# Replacements in a minibinder against bleomycin resistance protein

Target, bleomycin resistance protein: MPRTPLTGRVAPVMPGRDLTATASFYAGLGFSVAGHHPDDGYLILVRDTVELHFFHAPETDPLAGAHAAYLRLDGGARTVDALYEEWRKAGPPADPYATPRLVEPDDTVYGMREFALVDPDGNLLRIGADLEPAAL

Starting binder: QPMTPEELAAEAEAIAAELVELFGPDTAERYFKNALNDRGGNLQLALKQLRRVIDRHRREHPQ

Here is the predicted structure of the unmutated complex.
């Protein structure tokens, strides 16, 4: 029996204590509202092909670190650096004690260049791409 | 290059001691927890990040 193709996109679904504030934070990072249902406590944000979903959860502990997603960029390590620099200028603090925060790129032993963003609700986005594709 | 478990433990101890010296034990603990979380549990990567935090602090506060 042939398997059904599994083709599509995956969106992380993450809490937000105040979805209006969530939308504002991510607007500074280049996301636009694709769907906004305040009566249902749900928000959909999009930047290019990346889609993020948020549900209203006013009891979220931003220090718990309960939600994470990994975004693998198509453009390689240089795209990781460019996105990091863009977001660094948008102003999330680099302070490792802060929430929200931006964590600078680094090279991993498993061949990825990665940085991280922690949003105001403690949601973690790790963003990476392959180091130095052979076909430079 | 991947570090051995022994090398990781030694670096973790050194960084912990330096963070406590610079910032005190409560701040050092939060820095460690955040670095490990932000790097998805990758200890070697978290320690690289913390080393940069220490180095940046010492550059900005010489003596």
């Amino acid at each position: 029996m042939p398997r059904t193709p599994l083709t599509g996109r995956v969106a992380p679904v993450m809490p937000g204590r105040d979805l209006t504030a969530t939308a504002s934070f991510y607007a500074g990072l280049g996301f636009s509202v694709a769907g906004h249902h305040p009566d249902d406590g749900y928000l959909i944000l999009v930047r290019d092909t990346v889609e993020l979903h948020f549900f209203h959860a006013p009891e979220t502990d931003p220090l718990a670190g309960a939600h994470a997603a990994y975004l693998r960029l198509d453009g390689g390590a240089r795209t990781v650096d460019a996105l990091y620099e863009e977001w660094r200028k948008a102003g999330p603090p680099a302070d490792p004690y802060a929430t929200p925060r931006l964590v600078e790129p680094d090279d991993t032993v498993y061949g990825m260049r990665e940085f991280a963003l922690v949003d105001p609700d403690g949601n973690l986005l790790r963003i990476g791409a392959d180091l130095e594709p052979a076909a430079l | 290059q991947p570090m051995t478990p022994e090398e990781l433990a030694a670096e973790a101890e050194a960084i912990a001691a330096e963070l406590v010296e610079l910032f005190g034990p409560d701040t050092a603990e939060r820095y460690f927890k955040n670095a490990l979380n932000d790097r998805g549990g990758n200890l070697q990567l978290a320690l690289k990040q913390l080393r940069r935090v220490i180095d940046r602090h010492r550059r900005e506060h010489p003596q």

Every structure and binding outcome described here is computed, not measured.

## D38M and Q44R

The starting binder is the first reference, the design each mutant must beat. Its D38, in helix 2, forms a salt bridge with target R101 and rests against V103, while Q44 in helix 3 grazes target V109. The D38M/Q44R mutant looks like a much worse binder in the prediction, which finds no reliable placement for it. Losing the charge pair is a plausible cause, though Q44R may contribute.

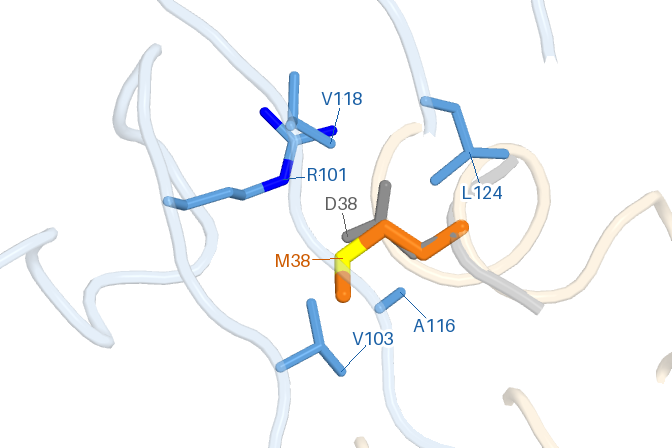
D38M laid onto the reference pose near target R101 and V103, with the old side chain gray, the new one orange and target residues blue. These views use one predicted model apiece and draw its polar contacts as dashes; the discussion ignores those that don't recur across predictions.

## Y31E and Q49N

Binder Y31, in helix 2, lies against target P96 and Y97, and Q49 in helix 3 brushes target V103. The bottom line is far poorer predicted binding. No dependable complex emerges, perhaps because a charged glutamate is a poor substitute for an aromatic ring beside two target rings.

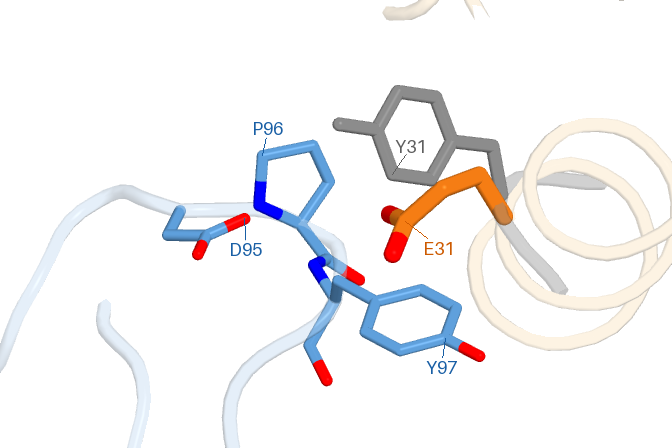
Y31E laid onto the reference pose beside target P96 and Y97.

## P2M and N37F

Binder P2, in the N-terminal loop, contacts target V109, while N37 in helix 2 only skims target G65, R101 and L124. This mutant enters as a predicted improvement and becomes the reference. M2 keeps the V109 contact, and F37 settles against G65 and L124. The added nonpolar contact may explain the gain, but neither replacement is tested alone.

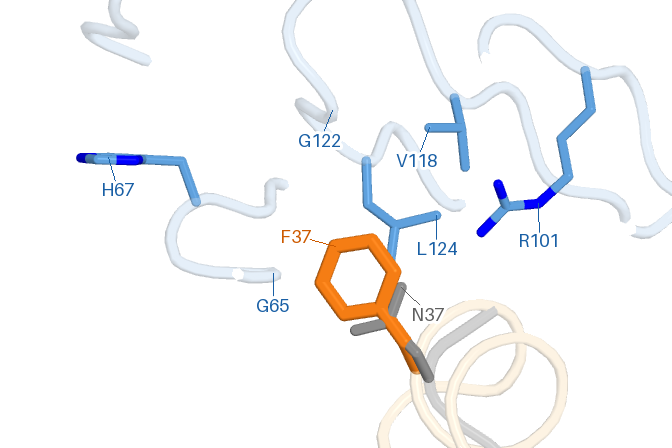
N37F near target G65, V118 and L124.

## Q1M and D38A

Binder Q1 lightly touches target V109, and D38 pairs with target R101. The replacements appear to impair predicted binding severely, leaving the binder's position uncertain. Alanine cannot form the salt bridge, which seems more consequential than a change at the chain's tip.

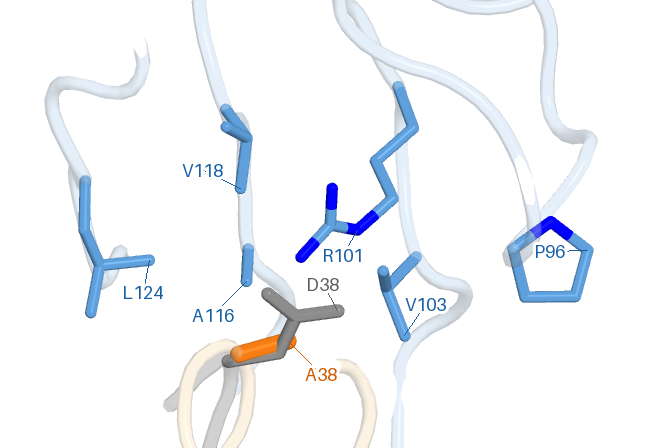
D38A near target R101 and V103.

## T27P and Q49K

In the reference, T27 of helix 2 has no consistent target contact, and Q49 just reaches target V103. The mutant is expected to gain affinity, so both replacements are kept. P27 meets target Y97, while K49 lies along target P96 and E104 and forms a salt bridge with E104, which binder R56 releases. Proline against a ring and lysine beside an acid could both help.

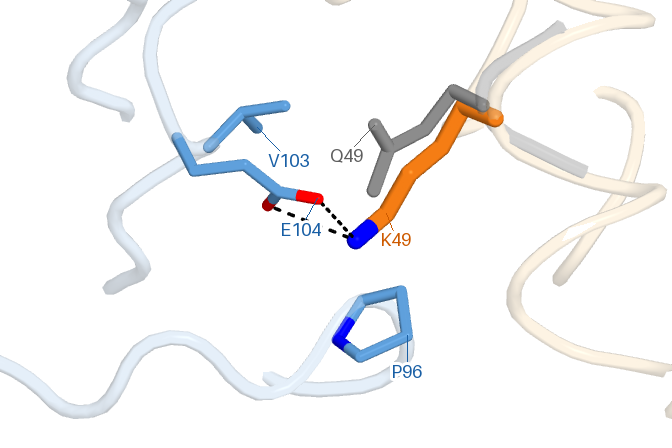
Q49K near target P96, V103 and E104.

## D38E and R52A

Binder D38 pairs with target R101, and R52 in helix 3 with target E104 and D106. This mutant probably binds much worse, according to the model. E38 retains the R101 bridge and V103 contact, but A52 loses hold of the target, and binder F37 and K49 shed some contacts. The missing positive charge, the longer acid or both may be responsible.

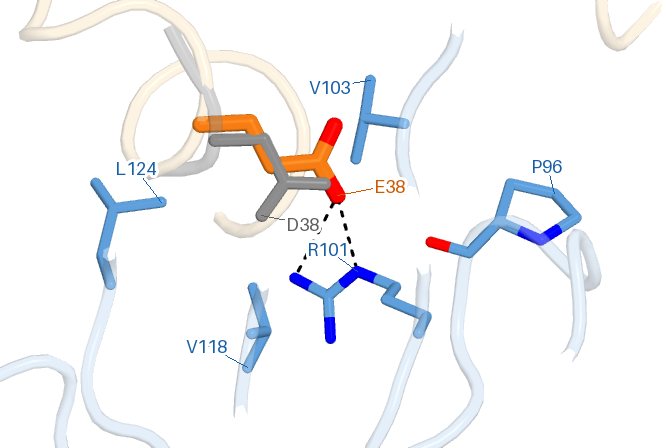
D38E beside target R101 and V103.

## Q1H and R39H

Binder Q1 grazes target V109, and R39 in helix 2 hydrogen-bonds to the backbone of target E104 and E114. In the prediction, the mutant looks neither better nor worse, and the reference stays. H1 makes no lasting contact, and H39 only brushes target V103 and R126. The arginine's bonds seem dispensable, possibly offset by a new one from binder K49 to the E104 backbone.

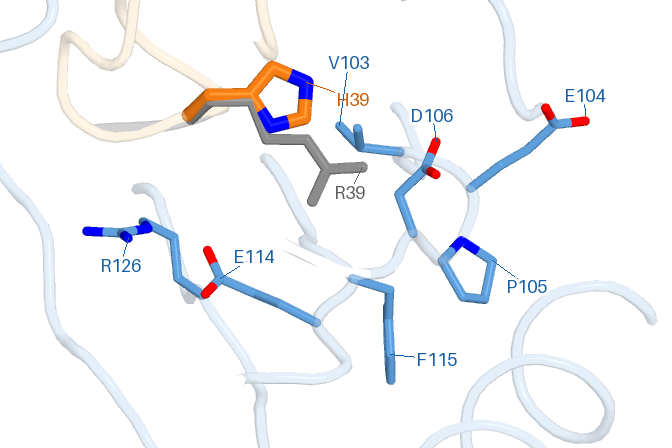
R39H among target V103, E104, E114 and R126.

## P25A and L45M

Binder P25, in helix 2, has no regular target contact, while L45 in helix 3 rests on target T108. The net result is essentially unchanged predicted binding, and neither replacement is kept. A25 stays clear, but M45 spreads across target D106, T108 and V109. Binder F37 and K49 lose contact with target V118 and P96 respectively, which may cancel any benefit.

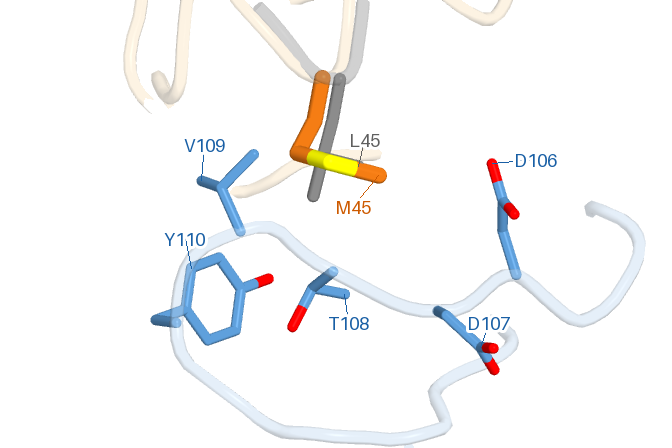
L45M beside target D106, T108 and V109.

## F37L and R39L

Binder F37 covers target G65, V118 and L124, and R39 bonds to the target backbone at E104 and E114. The mutant registers as a large predicted regression. L37 keeps only G65, and L39 scarcely reaches target V103. Since histidine is tolerated at 39, the lost ring at 37 is the likelier cause.

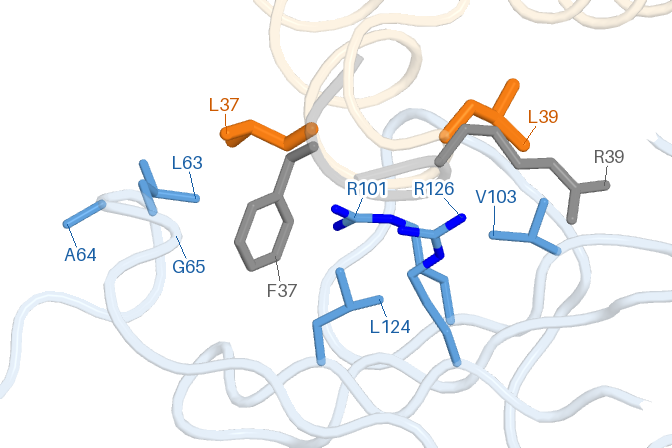
F37L and R39L near target G65, V103 and L124.

## K33R, R39H, L45M and V53T

Binder K33, in helix 2, has no stable target contact, and R39 bonds to target E104 and E114. In helix 3, L45 and V53 rest against target T108 and P96 respectively. Together the replacements appear to improve predicted binding, and all four pass into the reference.

R33 skims target L63, H39 and T53 touch the target only lightly, and M45 again spans D106, T108 and V109. Binder R30 gains a hydrogen bond to the target Y97 backbone, and Q44 closes on V109. R39H and L45M each featured in a neutral mutant, so the gain may come from the other two or from the combination.

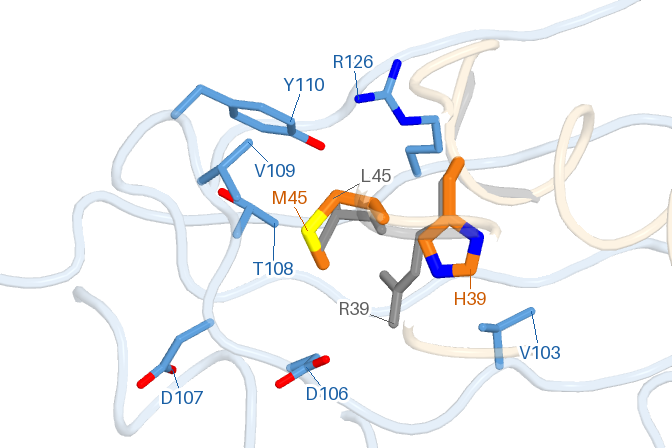
L45M and R39H near target V103, D106, T108, V109 and R126.

## N34Y and K48N

Binder N34, in helix 2, hydrogen-bonds to the target P96 backbone and contacts R101, while K48 in helix 3 forms a salt bridge with target D106. The mutant is expected to lose much of its affinity. Y34 lies against Y97 and R101 without the backbone bond, and N48 hardly reaches D106. Binder P27, R30 and Y31 lose contacts with the target's P96–Y97 loop, suggesting that the bulky ring displaces it.

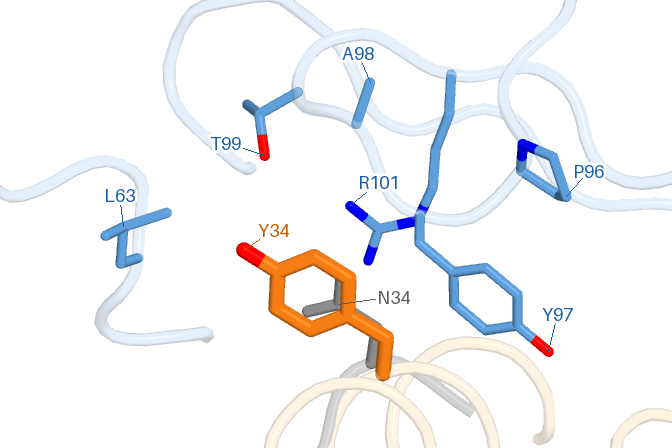
N34Y near target P96, Y97 and R101.

## Y31M and D38T

Binder Y31 contacts target P96 and Y97, and D38 bridges to target R101. By the model's estimate, this mutant probably binds far worse. M31 keeps only Y97, T38 offers R101 a neutral hydrogen bond, and binder P27 and R30 let go of Y97. Both a weaker charge attraction and a poorer fit to the loop could contribute.

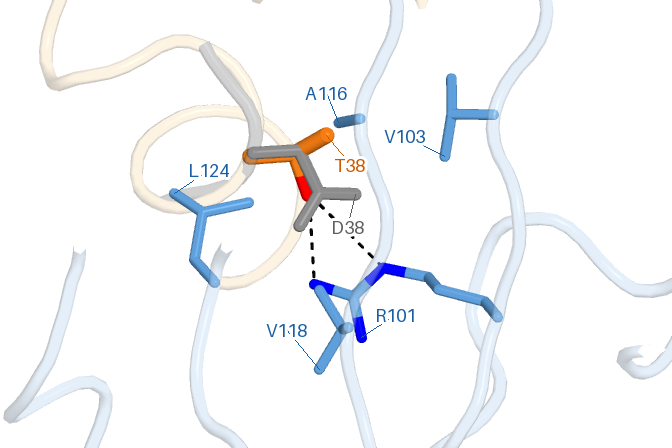
D38T beside target R101 and V103.

## P27Y, F37E, H39E and R52F

Binder P27 touches target Y97, F37 covers G65 and L124, H39 brushes V103 and R126, and R52 pairs with D106. The mutant looks like a far weaker binder in the prediction, with no trustworthy docked structure. Putting charge on a nonpolar patch while removing a salt bridge is plausibly costly, but the four effects cannot be separated.

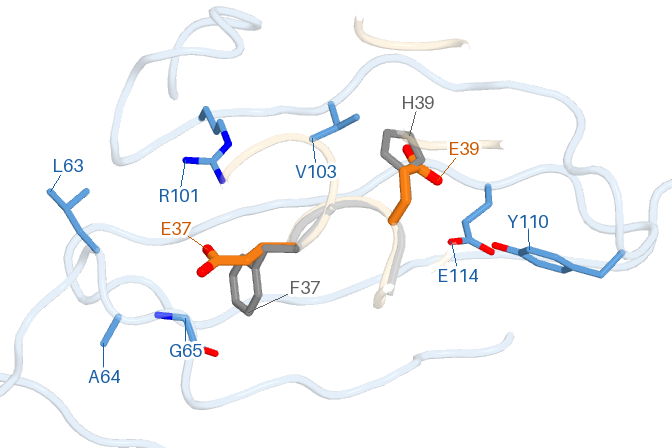
F37E and H39E laid onto the reference pose near target G65, V103 and E114.

## H39F, N42F, M45H and T53F

Binder H39 grazes target V103 and R126, loop residue N42 grazes V109 and Y110, M45 spans D106, T108 and V109, and T53 skims P96. The upshot is much poorer predicted binding. Yet F39 contacts target V103, E114 and A116, F42 meets Y110, and F53 meets P96. H45 loses V109, binder R30 its Y97 hydrogen bond, and D38 its V103 contact. The added bulk may disturb more valuable interactions.

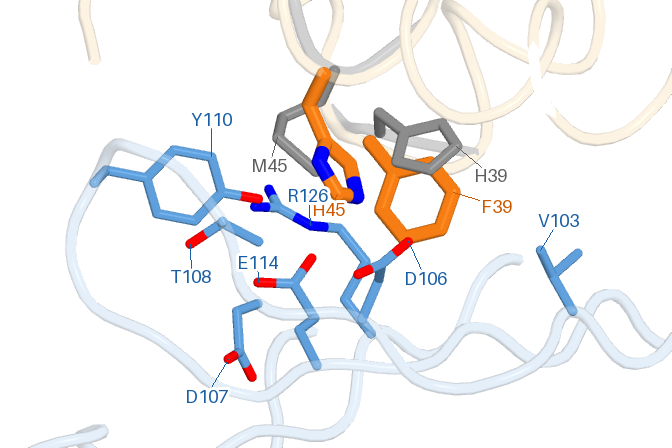
M45H and H39F near target V103, D106, T108 and E114.

## R30K and Y31F

Binder R30, in helix 2, contacts target L63 and Y97 and bonds to the Y97 backbone, while Y31 lies against P96 and Y97. The mutant goes down as a steep predicted regression. K30 and F31 each retain only a packing contact with Y97, and binder N34 shifts its backbone bond from P96 to Y97. Even conservative replacements seem to upset the fit around this loop.

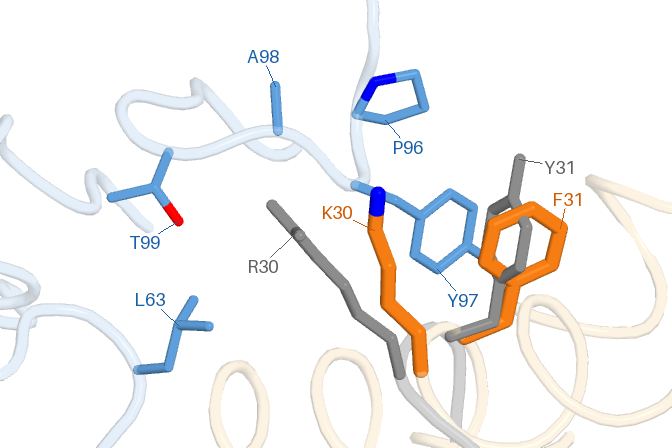
R30K and Y31F near target L63, P96 and Y97.

## F37Y and N42D

Binder F37 sits on target G65 and L124, and N42 lightly touches target V109 and Y110. The replacements appear to have no real effect on predicted binding and are not kept. Y37 preserves the ring contacts and adds hydrogen bonds to the backbone of target H67, G122 and L124, while D42 remains peripheral. The new bonds may merely repay the cost of stripping water from the hydroxyl.

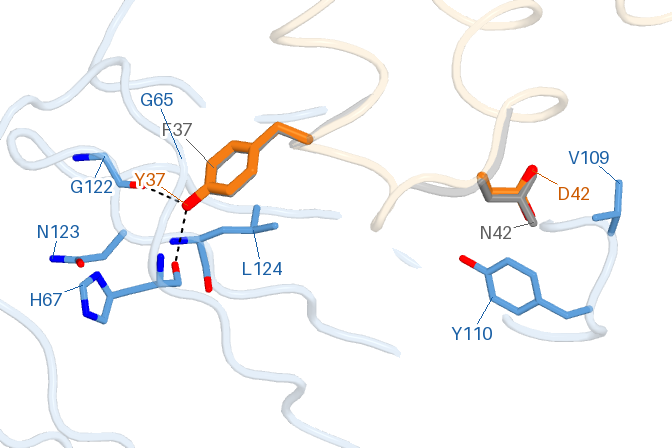
F37Y and N42D near target H67, V109, G122 and L124.

## F37A and R52M

Binder F37 covers target G65 and L124, and R52 bridges to target D106. The mutant is predicted to lose affinity sharply. A37 hardly reaches L124, M52 only brushes D106, and contacts with target P96 and Y97 rearrange. Removing both the ring and the charge probably weakens two separate anchors.

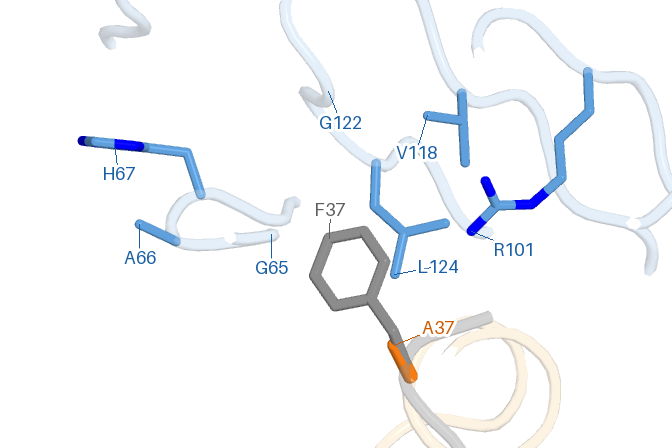
F37A near target G65, V118 and L124.

## F37Y, G40M, M45F and R56K

Binder F37 contacts target G65 and L124, loop residue G40 skims R126, M45 spans D106, T108 and V109, and R56 in helix 3 pairs with E104. The mutant probably binds much worse, as the prediction yields no credible complex. Tyrosine at 37 is tolerated elsewhere, so suspicion falls on the other three replacements. Losing glycine, for example, could strain the loop between the helices.

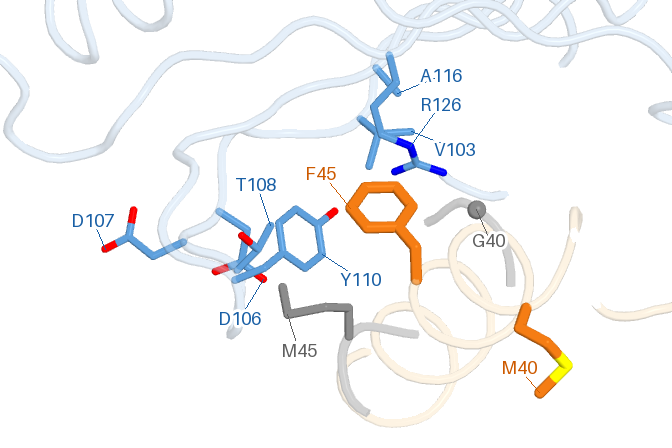
M45F and G40M near target D106, T108 and R126.

## What this target wants from a binder

The best design carries P2M, T27P, K33R, N37F, R39H, L45M, Q49K and V53T. It has a confidently modelled interface and is predicted to bind far better than the starting binder.

Final binder: QMMTPEELAAEAEAIAAELVELFGPDPAERYFRNALFDHGGNLQMALKKLRRTIDRHRREHPQ

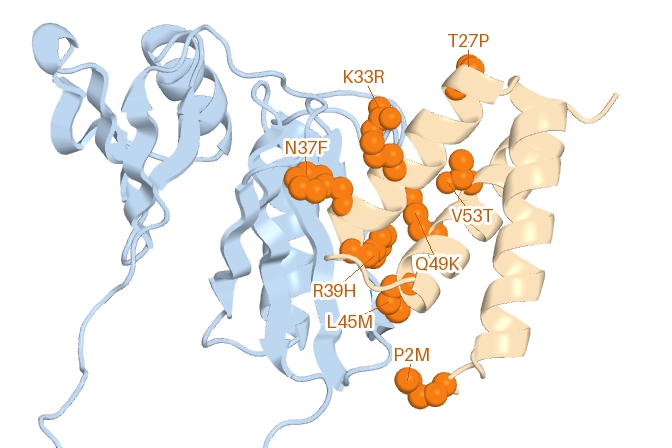
The final complex, with the target pale blue, the binder pale orange and side chains that differ from the start as orange spheres.

Because the replacements come in groups, each positional preference is an inference. In helix 2, the predictions favor aspartate at 38 facing target R101 and an aromatic ring at 37 over target G65 and L124. They also favor P27, R30, Y31 and N34 around the target's P96–Y97 loop.

In helix 3, they favor positive side chains at 48, 49, 52 and 56, facing target E104 and D106. Methionine fits at 45 beside target T108 and V109, although leucine also serves. Position 39 does not seem to need arginine.

The predictions argue against replacing D38 or Y31 even conservatively, making residue 37 small or charged, removing the charge at 52, or adding several bulky rings at once.